User: The target is an Actinomycetes tail specific protease domain-containing protein. How does this minibinder sit on it?

Target: MELLGGGVAVVELAPMLFPLEWAAEPLSAALTLASRAQALIVDLRANRGGDPDTVAFICSYLLDERTHLNTMYWRDGERSEQSWSLPHVPGARFGGSKPLYVLSSDNTFSAAEELAYDLQQLGRAVVVGERTRGGAHPCKGWTVHPHLETTVPTGRAINPVSGANWEGTGVQPDVPCTAAESLDQAHALALGRLAG

Starting design: MDLDDFDLDLFYDSYDKSLYVTLFDKNGIFAEYNPYISYIQLRIKDVDEKDIENKDYDFLEKYIEIAIDFVKENFKR

A model of the two together, with the target as the first chain:
Amino acid sequence: MELLGGGVAVVELAPMLFPLEWAAEPLSAALTLASRAQALIVDLRANRGGDPDTVAFICSYLLDERTHLNTMYWRDGERSEQSWSLPHVPGARFGGSKPLYVLSSDNTFSAAEELAYDLQQLGRAVVVGERTRGGAHPCKGWTVHPHLETTVPTGRAINPVSGANWEGTGVQPDVPCTAAESLDQAHALALGRLAG
Amino acid sequence: MDLDDFDLDLFYDSYDKSLYVTLFDKNGIFAEYNPYISYIQLRIKDVDEKDIENKDYDFLEKYIEIAIDFVKENFKR
């Protein structure tokens, strides 16, 4: 975690969202410390995804209430799994009302896209940066011709707010810019929001 | 098959010489076969960068037809 000028904290999540059993303690420490800031930037530019349970844990520090984040549907439609934020977390929460920004890049992928998308669709976060890669779910590829591979989703995420997901399209930034510019852009937005 | 049933996103990767095509199913063509398939992606290998620069995509329709036939044969539900 870093502190920028004007009471703005930055938490970089890289290179992935590690399994929650490993990630919970360091994430709790970082997000509890960030809870003292007036605004928060979550940097996903170098994050390729990982554990959806870690997504839910992070969101629990950024929301005030138990919130439906996502539903995963598997191919037959007979299996589904909902992801919800937790009503309680260790340490202090940043909360659901202070300004929150998420940095994205064309390398941001999978569960990192879910984190950005869930917060965006809830109206909780402003996504700043580049359109992400568009991997909402596990896909499987087949070679169907010597020069052709076809990749087909074997399941999908459905966001309860949008009724949709980011598969193939990516998460569209609210404030488009290059990944290199995104931190400075988000910092300026945070300062503007806090000033008035 | 009508390509107007799809929105296409094209990305050429010069590192692996492949054209990546994502077919988004705006008219529900895949949904008839499997409601969980809202898009498919093609990786077309050994594509010359000059064909991309010249916007010579005549080969694209044949590969799309092969991919769609594969989905129809293997993911019908």

Reply: The binder's third strand pairs with the target backbone through Q41, R43 and K45, with salt bridges to target E149. Binder Y63, I66, A67, F70 and F75 cover a largely hydrophobic target patch that includes W142, V144, L148 and V152. All structures and binding effects here are computed estimates, not measurements.

User: What does D13N+Q41F do to the binder?

Reply: Predicted affinity rises, making this the parent sequence. F41 keeps the backbone hydrogen bond to target T151 and adds packing on F109, C139 and T151. Position 13 makes no steady contact, so the ring is the likelier cause, though it is not tested alone.

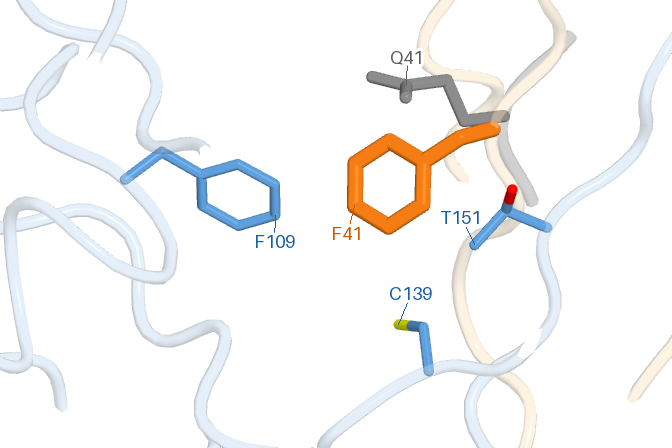
Q41F near target F109, C139 and T151, with the old binder laid onto the new pose (old side chain gray, new orange, target blue). Throughout, dashed lines are the polar contacts of just the one model drawn; some don't hold up in repeat predictions, and the text doesn't count them.

User: And Y39R+K45A?

Reply: Predicted binding is unchanged, so the parent stays. Binder Y39 packs on target F109, G135 and P153 and hydrogen-bonds to E167 and the H137 backbone. Arginine substitutes a salt bridge to E167 and a bond to the G134 backbone, perhaps a fair exchange. A45 gives up the salt bridge to target E149 but keeps the backbone pairing.

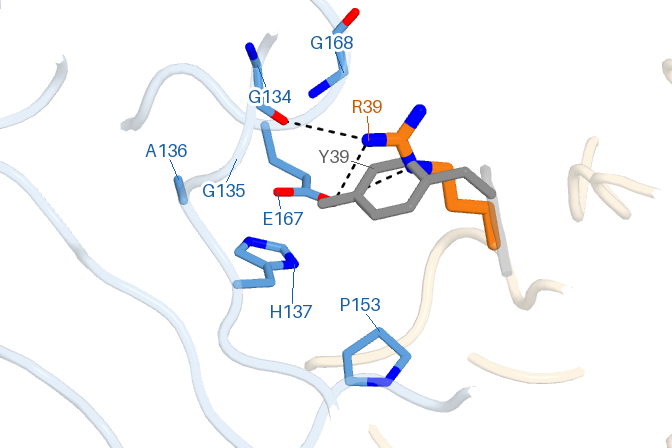
Y39R near target G134, H137, P153 and E167.

User: What about L10P+K76G?

Reply: The pair is predicted to be neutral and is not kept. Binder L10 only grazes target R48, and K76 has no steady partner, so there is presumably little to lose.

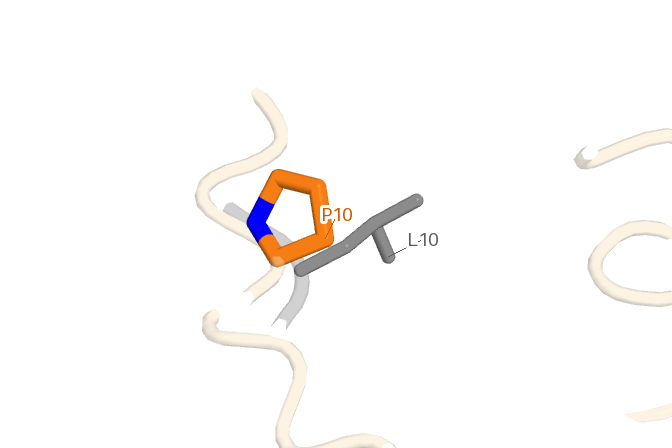
L10P, with no target residue close enough to draw.

User: How does D9N+I40Q fare?

Reply: Predicted affinity falls, and no reliable pose emerges. In the parent, binder D9 forms a salt bridge with target R48 and I40 rests against V152. Removing the charge or making that hydrophobic contact polar could be responsible.

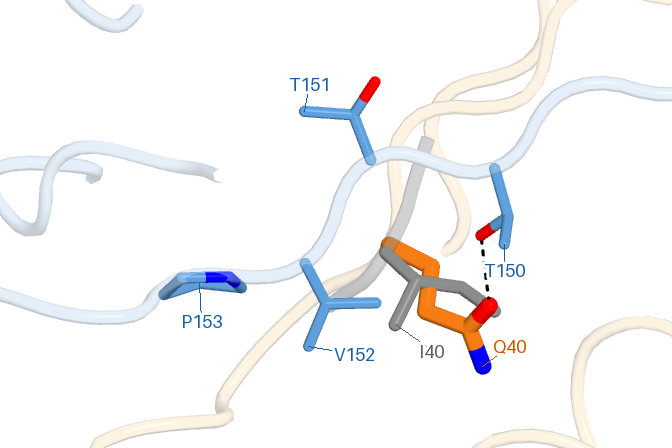
I40Q near target T150, T151, V152 and P153.

User: What happens with A67Q+F70L?

Reply: Predicted binding is sharply reduced, and the binder cannot be placed confidently. Its A67 normally sits against target T150, while F70 covers W142, V144 and T150. Glutamine may crowd the first spot, and leucine may underfill the second.

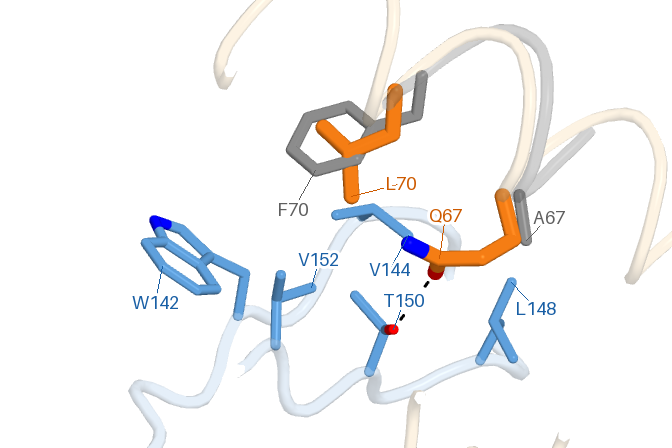
F70L and A67Q near target W142, V144, L148, T150 and V152.

User: And D7E+Y15R?

Reply: This round is predicted to be beneficial and is carried forward. Binder E7 forms a salt bridge with target R133, which the shorter aspartate apparently cannot reach. Neither residue at binder position 15 makes a steady contact here.

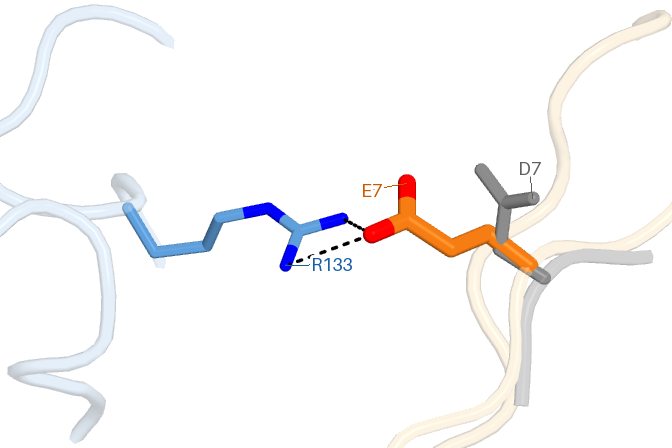
D7E near target R133.

User: What does P35E+Y36F+F41H do?

Reply: Predicted affinity drops. Binder H41 still touches target F109 and T151 but loses C139, suggesting that a smaller, polar ring suits the site less. F36 trades packing on target H137 for T154, G155 and R156, while position 35 has no steady partner.

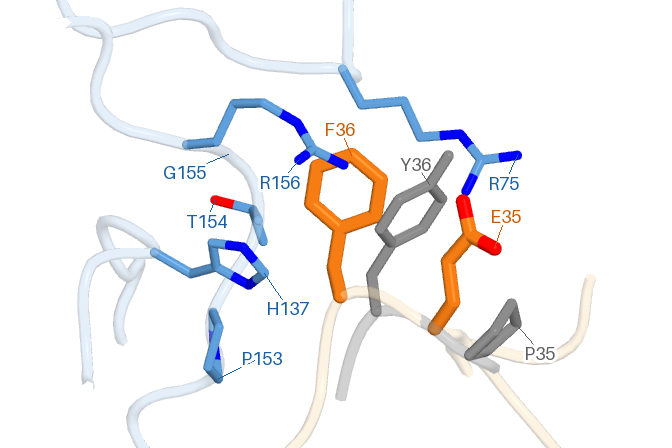
Y36F and P35E near target R75, H137 and R156.

User: How about D9E+S38H+F41W+K45I?

Reply: The set is predicted to be deleterious. Binder E9 loses the salt bridge to target R48, so a longer acid does not always help. W41 loses target C139, I45 cannot form the salt bridge to E149, and H38 makes no steady contact. The cost may be shared.

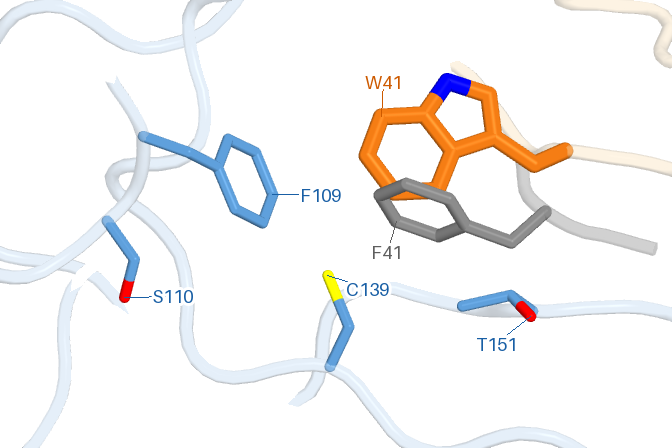
F41W near target F109, S110, C139 and T151.

User: And I37Y+S38N+I40V+R77M?

Reply: Predicted binding is reduced. Binder Y37 adds contacts with target H137 and P153, but the shorter V40 loses V152, and binder T22 slips off F109. N38 and M77 have no steady partners. The lost packing may outweigh the gains.

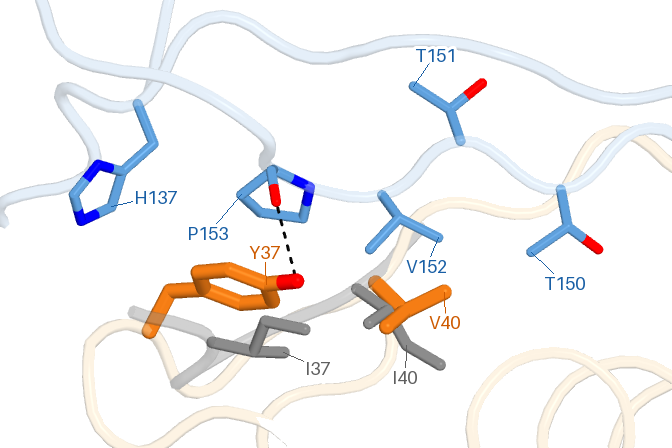
I37Y and I40V near target H137, T150, V152 and P153.

User: What comes of E7Q+F11Y+D46N+F70S?

Reply: Predicted affinity falls steeply. Binder Q7 loses the salt bridge to target R133, and Y11 loses the packing on target P15, M16 and R48. S70 hydrogen-bonds to target W142, but probably replaces an aromatic surface poorly. N46 keeps the contacts with target H147.

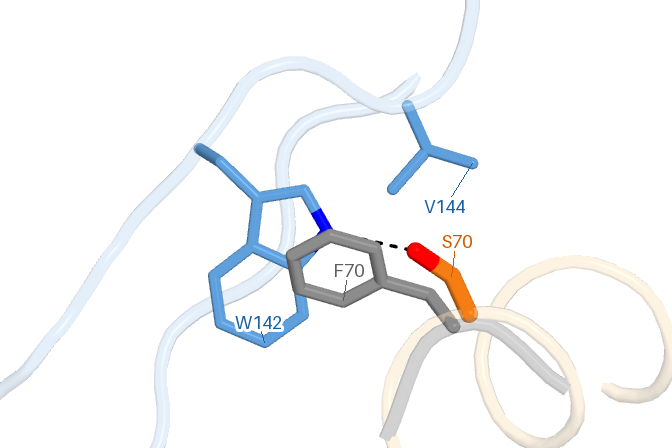
F70S near target W142 and V144, with the old binder laid onto the new pose.

User: What about E7D+N13D+S38T+F41Q?

Reply: This is predicted to be deleterious. The reversions remove the salt bridge to target R133 and position 41's packing on F109, C139 and T151, supporting the earlier readings. Binder T38 gains a hydrogen bond to target E167, but Y39 loses its own.

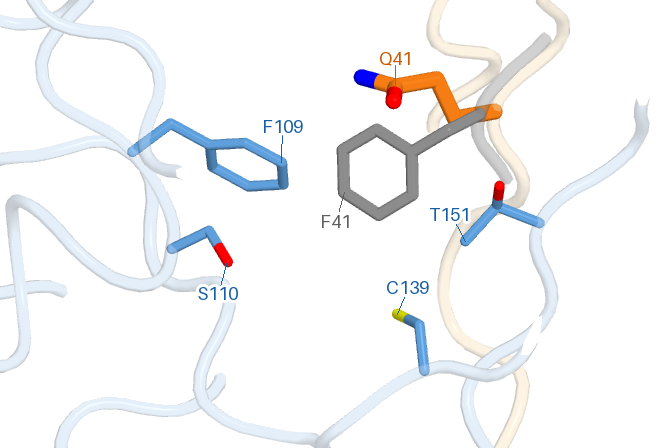
F41Q near target F109, S110, C139 and T151.

User: And T22I+F30L+N34D?

Reply: Predicted binding is improved, giving a new parent sequence. Binder I22, more hydrophobic than threonine, packs on target R48 as well as F109, and D34 forms a salt bridge with target R75. Either could explain the gain, while L30 makes no steady contact.

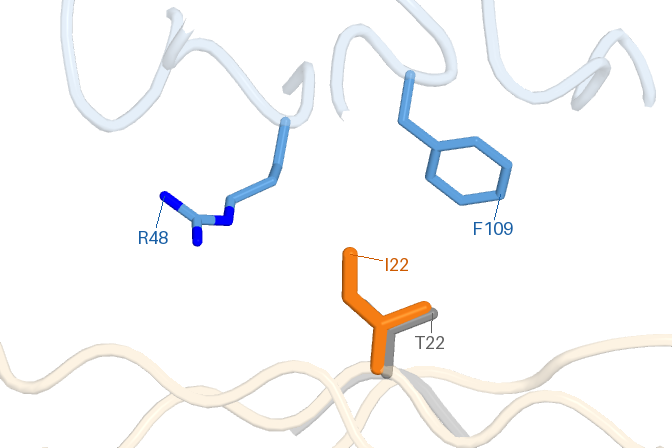
T22I near target R48 and F109.

User: How does F11M+I40F+I66L+F75V fare?

Reply: Predicted affinity declines. Binder M11 and F40 keep their predecessors' partners, but L66 pulls away from target H145 and L148, and V75 loses T154. Binder Y63 also leaves target H145 and H147. Shape therefore seems to matter on this patch, beyond hydrophobicity.

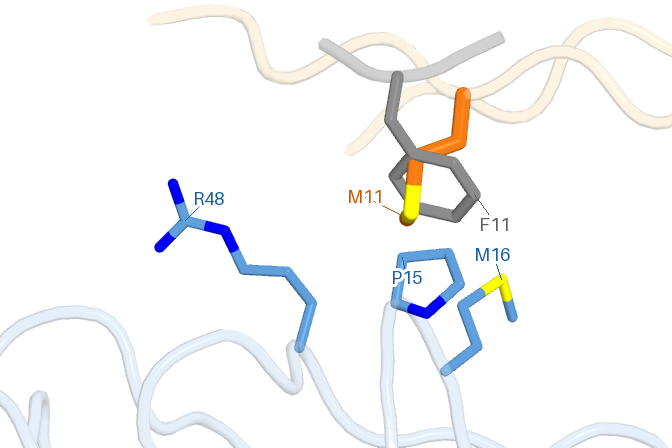
F11M near target P15, M16 and R48.

User: What does L10K+Y39L+D46A+A67M do?

Reply: The set is predicted to be strongly deleterious. Binder L39 loses tyrosine's hydrogen bonds and most of its packing, and A46 loses the hydrogen bond to target H147. M67 only brushes target L148 and T150, and K10 has no steady partner. The salt bridge to target R133 also disappears, so the damage looks widespread.

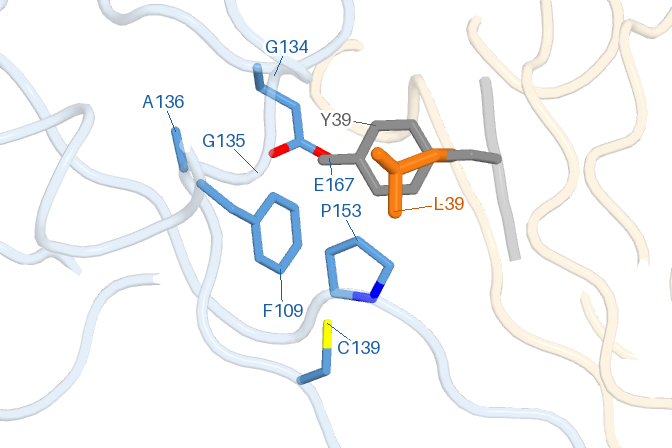
Y39L near target F109, G135, P153 and E167.

User: And R15Q+F24Y+Y39F+F41Y?

Reply: Predicted binding is reduced. Binder F39 lacks the hydroxyl and loses the hydrogen bonds to target H137 and E167, a plausible cause. Y41 keeps its packing and adds a bond to the target R48 backbone, Y24 still lies on F109 and R133, and Q15 makes no steady contact.

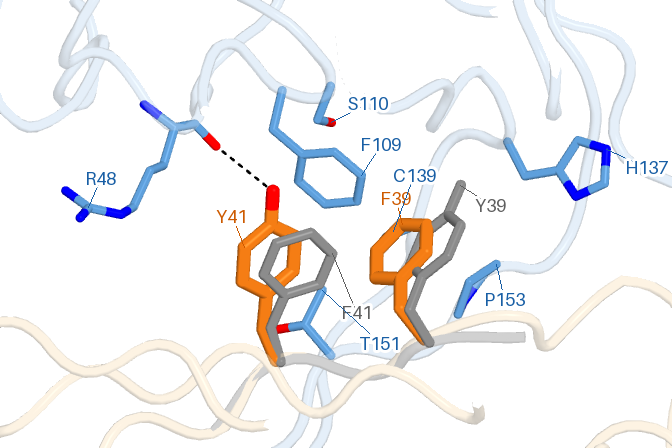
F41Y and Y39F near target R48, F109, H137, C139 and T151.

User: What about E7A+I40P+K45R+A67V?

Reply: Predicted affinity plunges, with no trustworthy pose. Binder A7 cannot form the salt bridge to target R133, proline may distort the pairing strand, and valine may crowd target T150. The effect of binder R45 cannot be separated out.

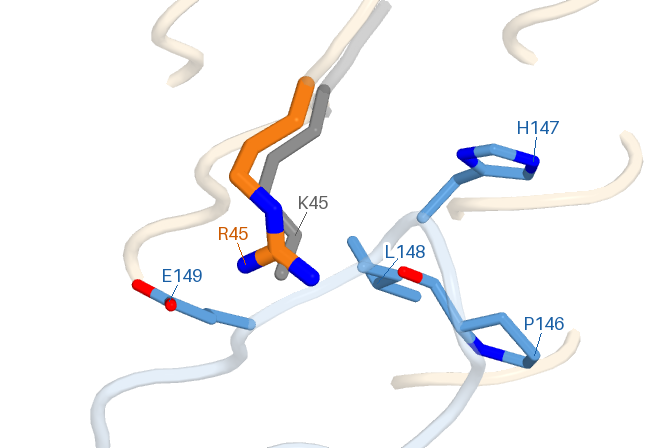
K45R near target P146, H147, L148 and E149, with the variant laid onto the earlier design's pose.

User: And L23V+P35E+E61P+R77Q?

Reply: This round is predicted to be beneficial and is kept. None of these binder positions steadily touches the target before or after, so the contacts do not explain it.

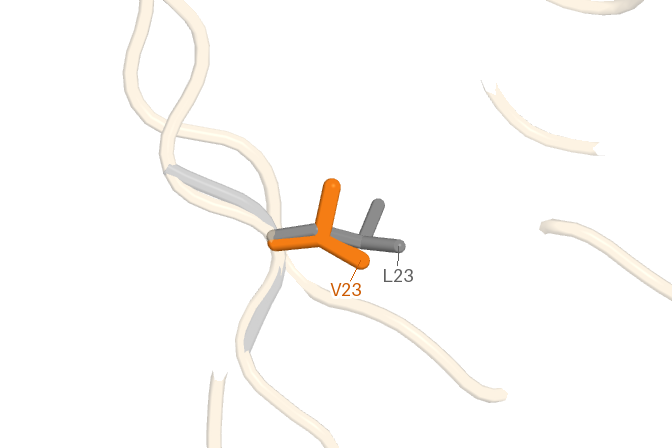
L23V, with no target residue close enough to draw.

User: Which design comes out best?

Reply: The one just formed, which combines D13N+Q41F, D7E+Y15R, T22I+F30L+N34D and L23V+P35E+E61P+R77Q. Its predicted binding is far better than the starting design's, and its modelled interface is confident.

Final design: MDLDDFELDLFYNSRDKSLYVIVFDKNGILAEYDEYISYIFLRIKDVDEKDIENKDYDFLPKYIEIAIDFVKENFKQ

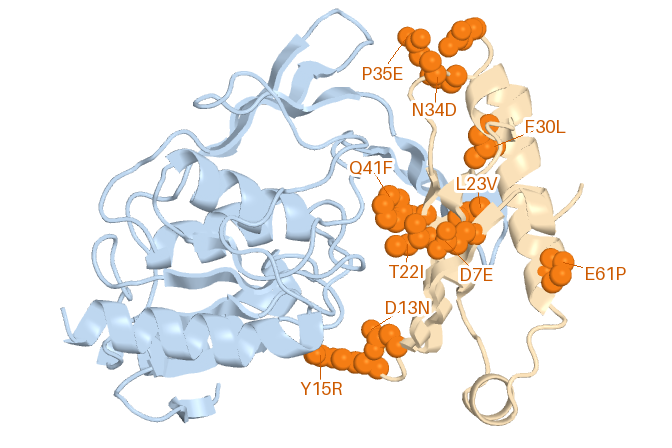
The final complex, target pale blue and binder pale orange, with side chains that differ from the start as orange spheres.

User: What does this target want from a binder?

Reply: The predictions favor a strand paired with target H147, E149 and T151 through binder positions 45, 43 and 41. Around target F109, they favor phenylalanine at binder 41, isoleucine at 22 and an aromatic at 24. Binder 39 seems to need a long side chain with a polar tip for target E167, with tyrosine retained and arginine apparently tolerated.

The hydrophobic patch is best served by binder I40, Y63, I66, F70 and F75, with a small alanine at 67. Acids of suitable length meet the target's arginines: binder E7 for R133, D9 for R48 and D34 for R75.

Since substitutions come in groups, individual roles remain inferences. The predictions argue against removing those acids, enlarging position 67, shrinking 70, putting glutamine or proline at 40, or leaving 39 without a polar group.